# Editing a minibinder against a phage gp6-like head-tail connector protein

The binder covers a mostly helical surface of a phage gp6-like head-tail connector protein from Pseudomonadota, where small and aliphatic side chains lie among histidines and charged groups. The binder is an 86-residue miniprotein that presents its second and third helices to this surface. Every structure here is modeled, and every verdict on binding is a prediction drawn from the modeled interface, not a measurement.

Target sequence: MSTVALGDAKAHLNVEHSDDDTYIQGLIDAAEDHVAQYLNRDLPWKDDLGQEVSVPASVIAAIKLLIGTLYEVRETTVVGTIVSEVPAFTHLLAPYRVDWGI

Starting binder, the first running best: HHHSDSEKEETRELKKILRRQLERANALLEEIREEIGDEDLENIVEAAIDTIEEALKTEDNDYLKLAITIIQRMFDIVEEFIEENQ

Backbone model:
């Protein structure tokens, strides 16, 4: 199950019809996979006690922002490069990032 | 080659929009700091400010348009969180 529900994504996008539901779900899945890879964590992740952590507001914001940006520019595939270099995404996500090597 | 007077005029108009967004973001950040004190909301607005300031340094109209869209969505997200915490 995704961290951002289809209904919540549609509310953010202001989309009331269901014609794009499969497409929007695909954007949610891609956005969450990209964010999880950047963080080097599962979404949601677990704390040191093995308890599931409520996903921080900054991470939810980044996921919604990525979904909205991808939906707006439907016919381009360059968003990934822009996302990695735009402060909007890196500032929201960096505090929760886990280093790969150590 | 694409630096006609029309394109330079569009750049000026896009940057006007970004500067208005910057004023809004600064005002919103101060409001959050004084009345709410939520670090997550402050971080989102600070990221928006940094994005606007970076965009203002470019002359790429396609990037300027993208930045305007991103910033408006960031404002919408912040307002959603504020409403949920009210």
């Amino acid at each position: 199950m995704s961290t951002v529900a289809l209904g919540d994504a549609k509310a953010h996008l202001n989309v009331e019809h269901s014609d794009d539901d499969t497409y929007i779900q695909g954007l949610i899945d891609a956005a969450e996979d990209h964010v999880a890879q950047y963080l080097n964590r599962d979404l949601p992740w677990k704390d040191d006690l093995g308890q599931e952590v409520s996903v921080p507001a900054s991470v939810i914001a980044a996921i919604k922002l990525l979904i909205g940006t991808l939906y707006e520019v439907r016919e381009t595939t360059v968003v990934g490069t822009i996302v990695s270099e735009v402060p909007a995404f890196t500032h929201l996500l960096a505090p929760y990032r886990v280093d790969w090597g150590i | 080659h694409h630096h006609s007077d029309s394109e330079k005029e569009e750049t000026r108009e896009l940057k006007k929009i970004l500067r208005r967004q910057l004023e809004r973001a600064n005002a919103l950040l101060e409001e959050i700091r004084e009345e709410i004190g939520d670090e997550d909301l402050e971080n989102i607005v600070e990221a928006a400010i940094d994005t606007i300031e970076e965009a203002l340094k470019t002359e790429d109209n396609d990037y300027l348009k993208l930045a305007i869209t991103i910033i408006q969505r960031m404002f919408d997200i912040v307002e959603e969180f504020i409403e949920e915490n009210q």

Edits always refer to binder residues, and each candidate is made from the running best and compared with it.

1. Ala47 to Gly and Arg73 to Met together are predicted to impair binding. In the running best, Ala47 on helix 2 rests against target Ala88, while Arg73 on helix 3 forms a salt bridge with target Glu72 and a hydrogen bond to the backbone of target Gly68. The candidate cannot be placed reliably, so its contacts are unknown. Glycine tends to loosen a helix and methionine cannot make those polar bonds, so either edit could be responsible.

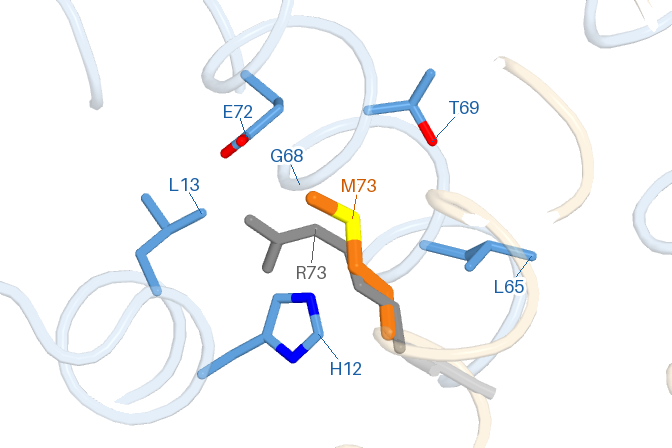
Arg73 to Met near target His12, Leu65, Gly68 and Glu72, with the old side chain gray, the new one orange and target residues blue. Each close-up shows one of several predicted models, with close polar atoms joined by dashes; the discussion ignores those that don't recur across predictions.

2. With Asp40 to Ser and Thr69 to Tyr, the candidate comes out behind in the prediction. Asp40 on helix 2 originally touches target Ala57, and binder Thr69 on helix 3 touches target Glu72. No dependable binding arrangement emerges. Serine may fall short of its neighbor, or the tyrosine ring may be too large for the space.

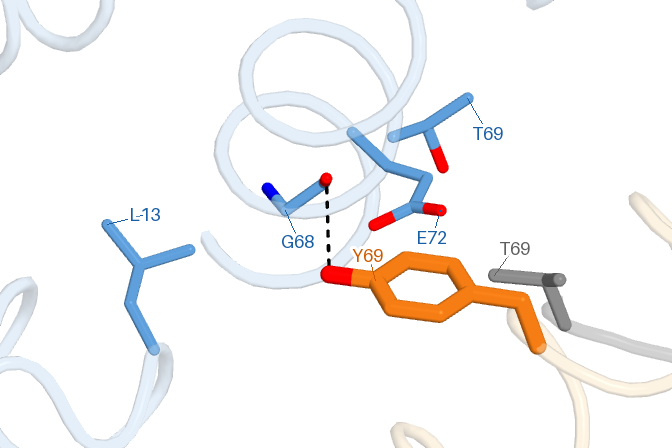
Thr69 to Tyr beside target Leu13, Gly68, Thr69 and Glu72.

3. Met74 to Gln and Glu80 to Asn, both on helix 3, are expected to hurt. Met74 lies against target Leu65 and Ala88, and Glu80 hydrogen-bonds to target His12 while pairing with target Lys64. The candidate's position is uncertain, but the edits plausibly put a polar amide on a nonpolar patch and remove the charge that complements the lysine.

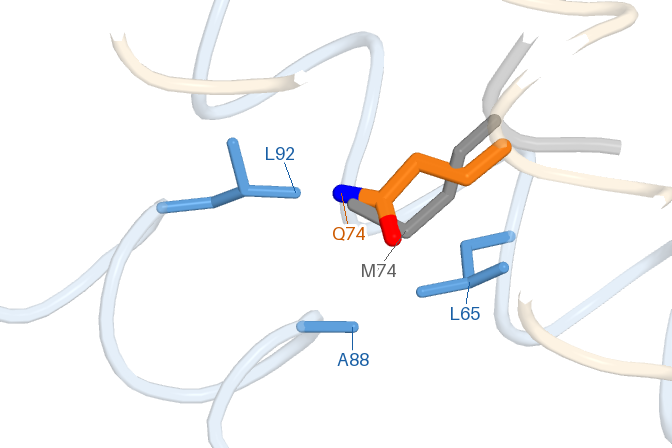
Met74 to Gln near target Leu65, Ala88 and Leu92.

4. Ile77 to Trp with Glu80 to Asp is predicted to impair binding. Ile77 on helix 3 nestles among target His12, Ala61, Lys64 and Leu65, a site that tryptophan may overfill. Aspartate keeps the charge at 80 but has less reach toward target His12 and Lys64. Both explanations are tentative, since the model settles on no clear placement.

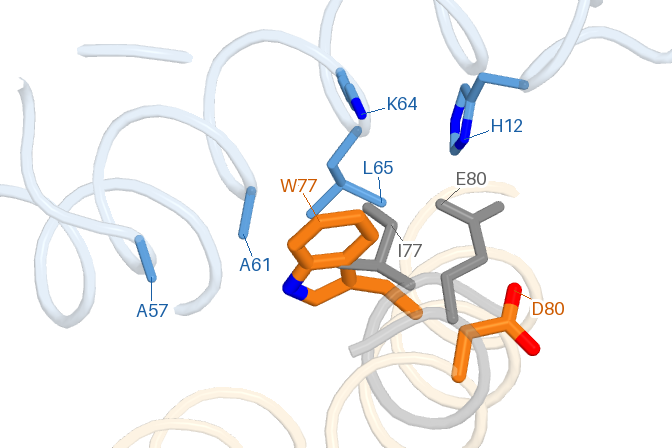
Ile77 to Trp and Glu80 to Asp near target His12, Ala61, Lys64 and Leu65.

5. The candidate carrying Ala47 to Leu and Phe81 to Leu comes out far behind in the prediction. Ala47 sits against target Ala88, and Phe81, near the end of helix 3, covers target Ala57. No trustworthy complex shows the new contacts. Leucine may crowd the first site, where the two alanines suggest a close approach, and it also replaces a broad ring at the second.

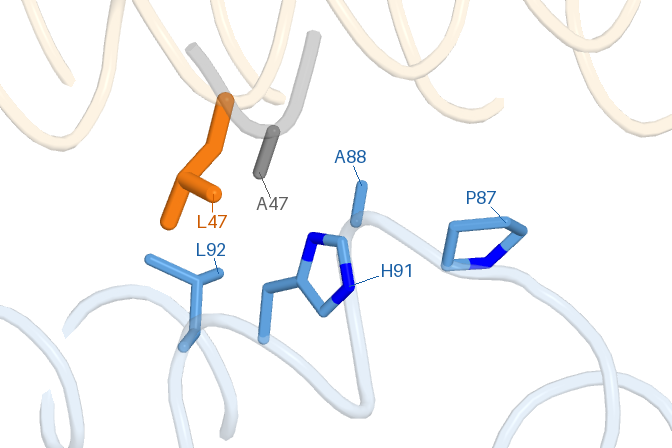
Ala47 to Leu facing target Pro87, Ala88, His91 and Leu92.

6. Ile70 to Asn and Ile77 to Ala are expected to hurt badly. Both isoleucines on helix 3 contact target Leu65, with Ile70 also touching target Thr69 and Ile77 reaching target His12, Ala61 and Lys64. The candidate's docking is unresolved. Making one side chain polar and trimming the other probably removes much of the nonpolar cover over target Leu65.

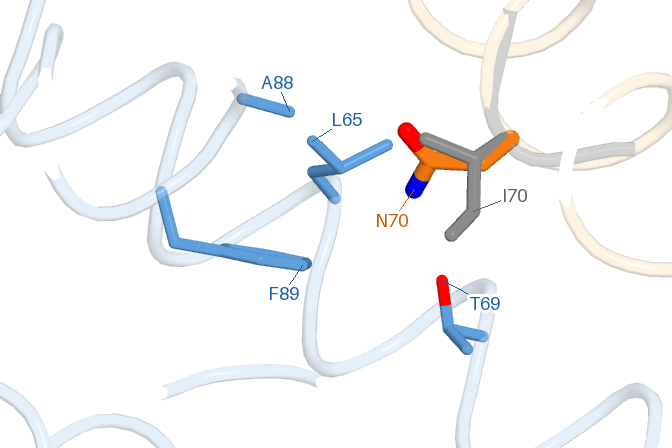
Ile70 to Asn, laid onto the earlier design's pose, near target Leu65, Thr69, Ala88 and Phe89.

7. Glu54 to His and Met74 to Leu are predicted to improve binding. His54 on helix 2 leans on target Pro87, as the glutamate did. Leu74 keeps the contact with target Leu65 but gives up target Ala88, and binder Tyr63 gains a hydrogen bond to the backbone of target Glu85. A ring may suit the proline better than a carboxylate, and leucine is less flexible than methionine, though their contributions cannot be separated. This candidate becomes the running best.

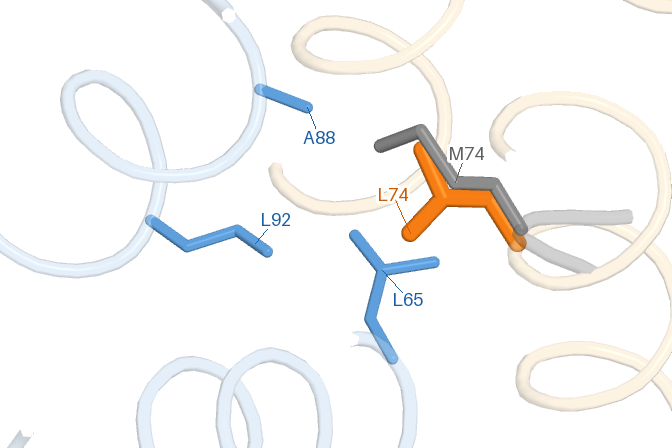
Met74 to Leu near target Leu65, Ala88 and Leu92.

8. Ile44 to Glu combined with Glu80 to Ile is predicted to impair binding severely. Ile44 on helix 2 meets target Ala61 and Leu92, while Glu80 bonds with target His12 and Lys64. The model cannot seat the candidate with any certainty. The likely problem is mismatched chemistry, with a charge facing nonpolar residues and a hydrocarbon facing polar ones.

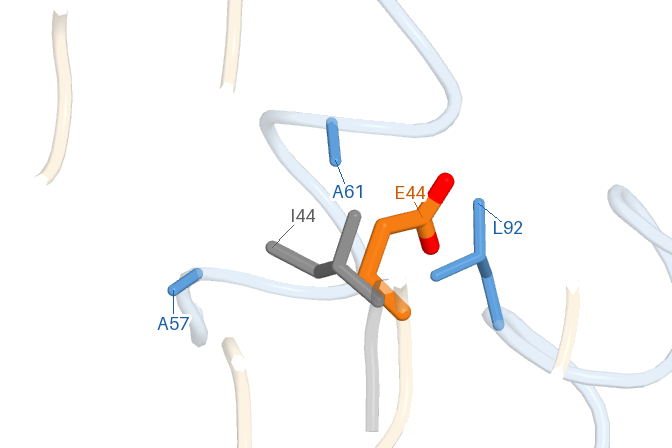
Ile44 to Glu, laid onto the earlier design's pose, near target Ala57, Ala61 and Leu92.

9. With Arg73 to Asn and Ile77 to Lys, the candidate falls far behind in the prediction. Arg73 here stretches across target His12, Leu65 and Gly68 and pairs with target Glu72, a span that asparagine is probably too short to cover. Lysine at 77 would bring a positive charge into the isoleucine's site beside target Lys64. Neither idea can be checked, because the placement is unreliable.

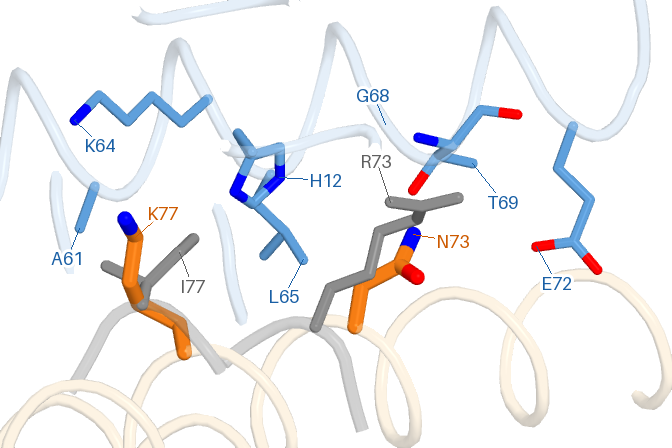
Arg73 to Asn and Ile77 to Lys near target His12, Lys64, Leu65, Gly68 and Glu72.

10. Thr69 to Ile and Ile70 to Ala are expected to help greatly. Binder Ile69 retains the contact with target Glu72 and adds target Thr69. Ile70 had pressed on target Leu65 and Val86, whereas Ala70 only grazes them and target Thr69. Elsewhere, binder Leu66 picks up target Thr81, and binder Arg73 loses target Leu65. The smaller residue at 70 may let helix 3 settle while the isoleucine at 69 adds nonpolar contact. Both edits pass into the running best.

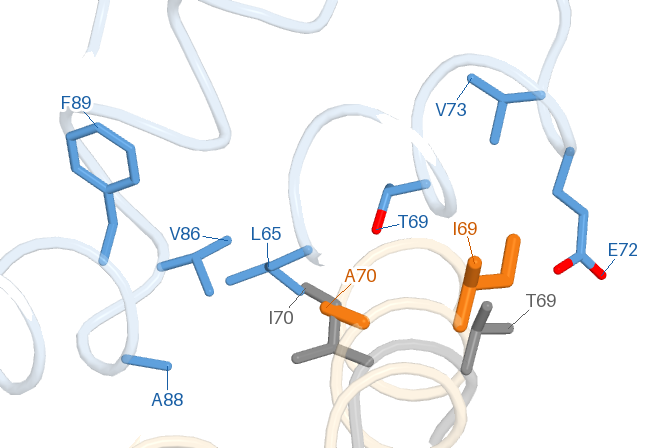
Ile70 to Ala and Thr69 to Ile near target Leu65, Thr69, Glu72 and Val86.

11. Arg24 to Glu with Arg73 to Gln comes out ahead in the prediction. Position 24, on helix 1, has no lasting target contact in either form. Gln73 gives up the arginine's bonds to target Glu72 and Gly68, but hydrogen-bonds to target His12 and lies along target Leu65, Gly68 and Thr69. That fit is the likelier source of the gain, although an indirect effect of Glu24 is possible. The running best now includes both edits.

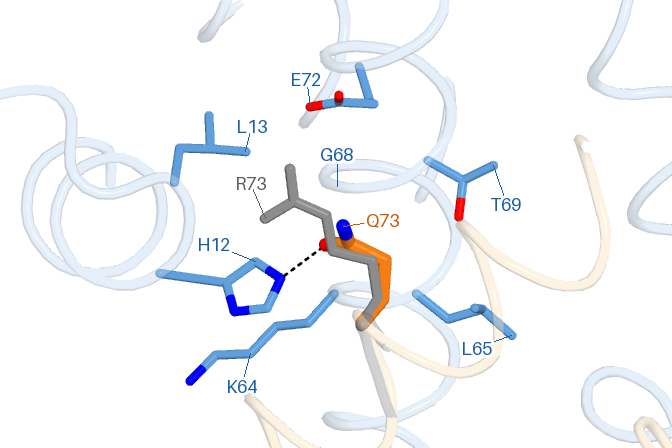
Arg73 to Gln among target His12, Leu65, Gly68, Thr69 and Glu72.

12. Asn43 to Glu and Ile69 to Leu are predicted to impair binding sharply. Asn43 on helix 2 hydrogen-bonds to target Ser58 and His91, and glutamate keeps only the histidine. Binder Leu69 touches target Thr69 and Glu72, as isoleucine did, while binder Ile77 loses target Leu65. The broken link to the serine may matter, or the different branching at 69 may shift helix 3.

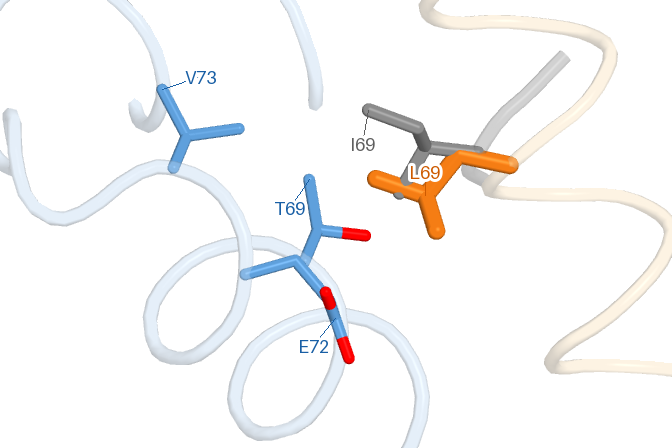
Ile69 to Leu beside target Thr69, Glu72 and Val73.

13. Glu46 to Ala and Ala47 to Leu, neighbors on helix 2, are expected to hurt considerably. The edit at 46 removes only a faint contact with target His91. Leu47 meets target Ala88, His91 and Leu92, just as alanine does in the running best. However, binder Asp40 loses target Ala57, and binder Asn43 loses its hydrogen bonds to target Ser58 and His91. This suggests that leucine props the helix away from the surface, in keeping with candidate 5.

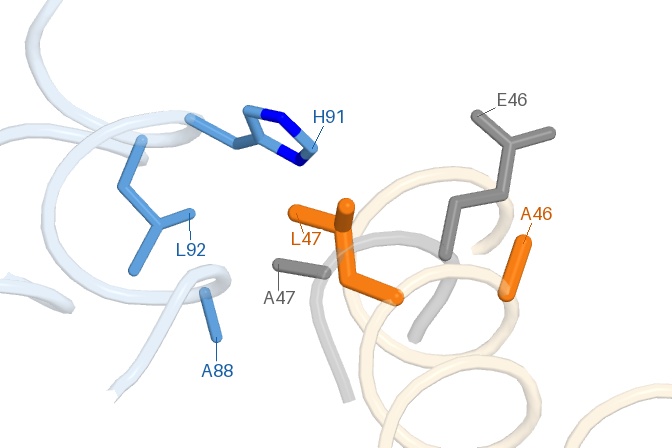
Ala47 to Leu and Glu46 to Ala near target Ala88, His91 and Leu92.

14. The pairing of Tyr63 to Asn and Leu74 to Ala comes out well behind in the prediction. Asn63 on helix 3 still touches target Glu85 but lacks the tyrosine's hydrogen bond to its backbone. Ala74 hardly reaches target Leu65, on which leucine rested. Binder Ala70 gains firmer contact with target Val86, apparently too little to offset the two shortened side chains.

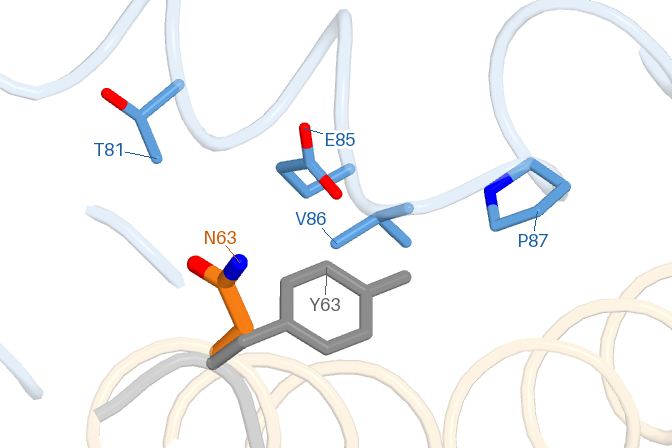
Tyr63 to Asn near target Thr81, Glu85, Val86 and Pro87.

15. Ser6 to Ala and Phe81 to Met leave predicted binding about the same. Position 6, on helix 1, makes no persistent target contact before or after. Phe81 covers target Ala57 and Ile60, while methionine only brushes Ala57. The ring's contacts therefore seem dispensable in this setting, and the running best is retained.

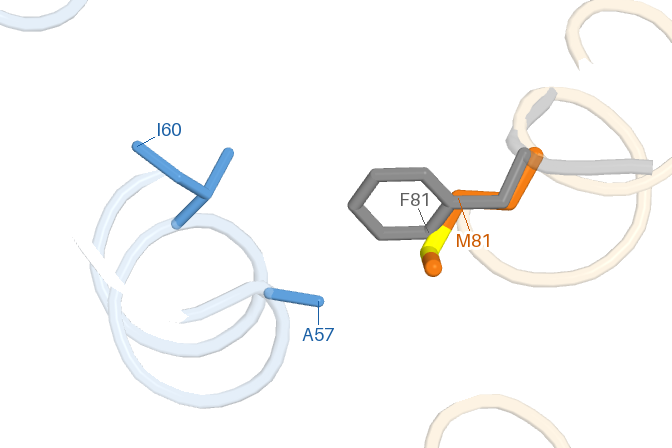
Phe81 to Met beside target Ala57 and Ile60.

16. Leu66 to Glu and Ala70 to Met are predicted to impair binding substantially. Leu66 on helix 3 lies across target Val78, Thr81 and Ile82, and glutamate retains only Ile82. Met70 presses on target Leu65 and Val86, much as Ile70 once did. Binder Gln73 gains packing against target His12, but binder Thr51, Tyr63 and Ile69 lose packing against target Pro87, Glu85 and Thr69, respectively. A charge on a nonpolar patch and renewed bulk at 70 could each disturb the fit.

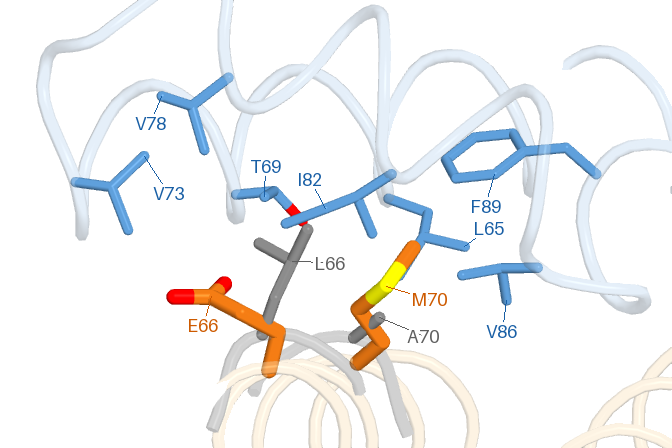
Leu66 to Glu and Ala70 to Met near target Leu65, Val78, Ile82 and Val86.

17. Ile44 to Val with Ala70 to Gly is expected to hurt a great deal. Val44 still meets target Ala61 and Leu92. Gly70 stays in faint contact with target Leu65 and Thr69 but no longer reaches target Val86, and binder Leu66 loses target Ile82. These modest changes do not fully explain so large a drop. Glycine may destabilize helix 3, or valine may fill its site less well.

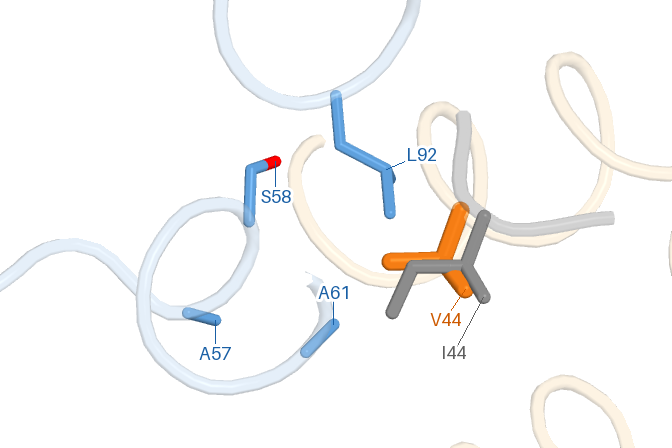
Ile44 to Val near target Ala57, Ser58, Ala61 and Leu92.

The best design overall is candidate 11, which carries Arg24 to Glu, Glu54 to His, Thr69 to Ile, Ile70 to Ala, Arg73 to Gln and Met74 to Leu. It comes out far ahead of the start in the prediction, and its interface is modeled with confidence.

Final binder sequence: HHHSDSEKEETRELKKILRRQLEEANALLEEIREEIGDEDLENIVEAAIDTIEHALKTEDNDYLKLAIIAIQQLFDIVEEFIEENQ

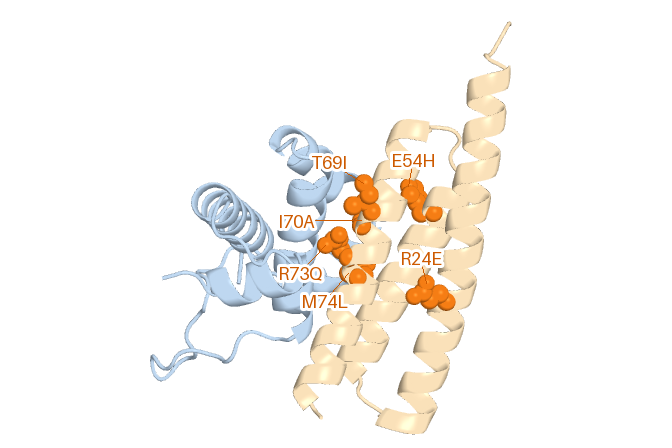
The whole final complex, with the target pale blue, the binder pale orange and the side chains that differ from the start as orange spheres.

Because the edits come in pairs, preferences at single positions remain inferences. The predictions favor aliphatic binder side chains over the target's nonpolar patches: Leu74 and Ile77 on target Leu65, Ile44 on target Ala61 and Leu92, and Leu66 on target Val78, Thr81 and Ile82. They also favor binder Ile69 against target Thr69 and Glu72, and binder His54 against target Pro87. At binder positions 47 and 70 they favor alanine, since candidates with either glycine or a larger residue there fare worse.

Around this core, the predictions favor polar groups of suitable reach: binder Asn43 for target Ser58 and His91, Tyr63 for the backbone of target Glu85, Gln73 for target His12, and Glu80 for target His12 and Lys64. A salt bridge to target Glu72 appears unnecessary, and binder position 81 seems to tolerate methionine. The changes to avoid, by these predictions, are charges at binder positions 44, 66 and 77, shrinking the residues at 74 and 77, oversized rings at 69 and 77, and shortening the polar side chains that reach target His12, Lys64 and Glu85.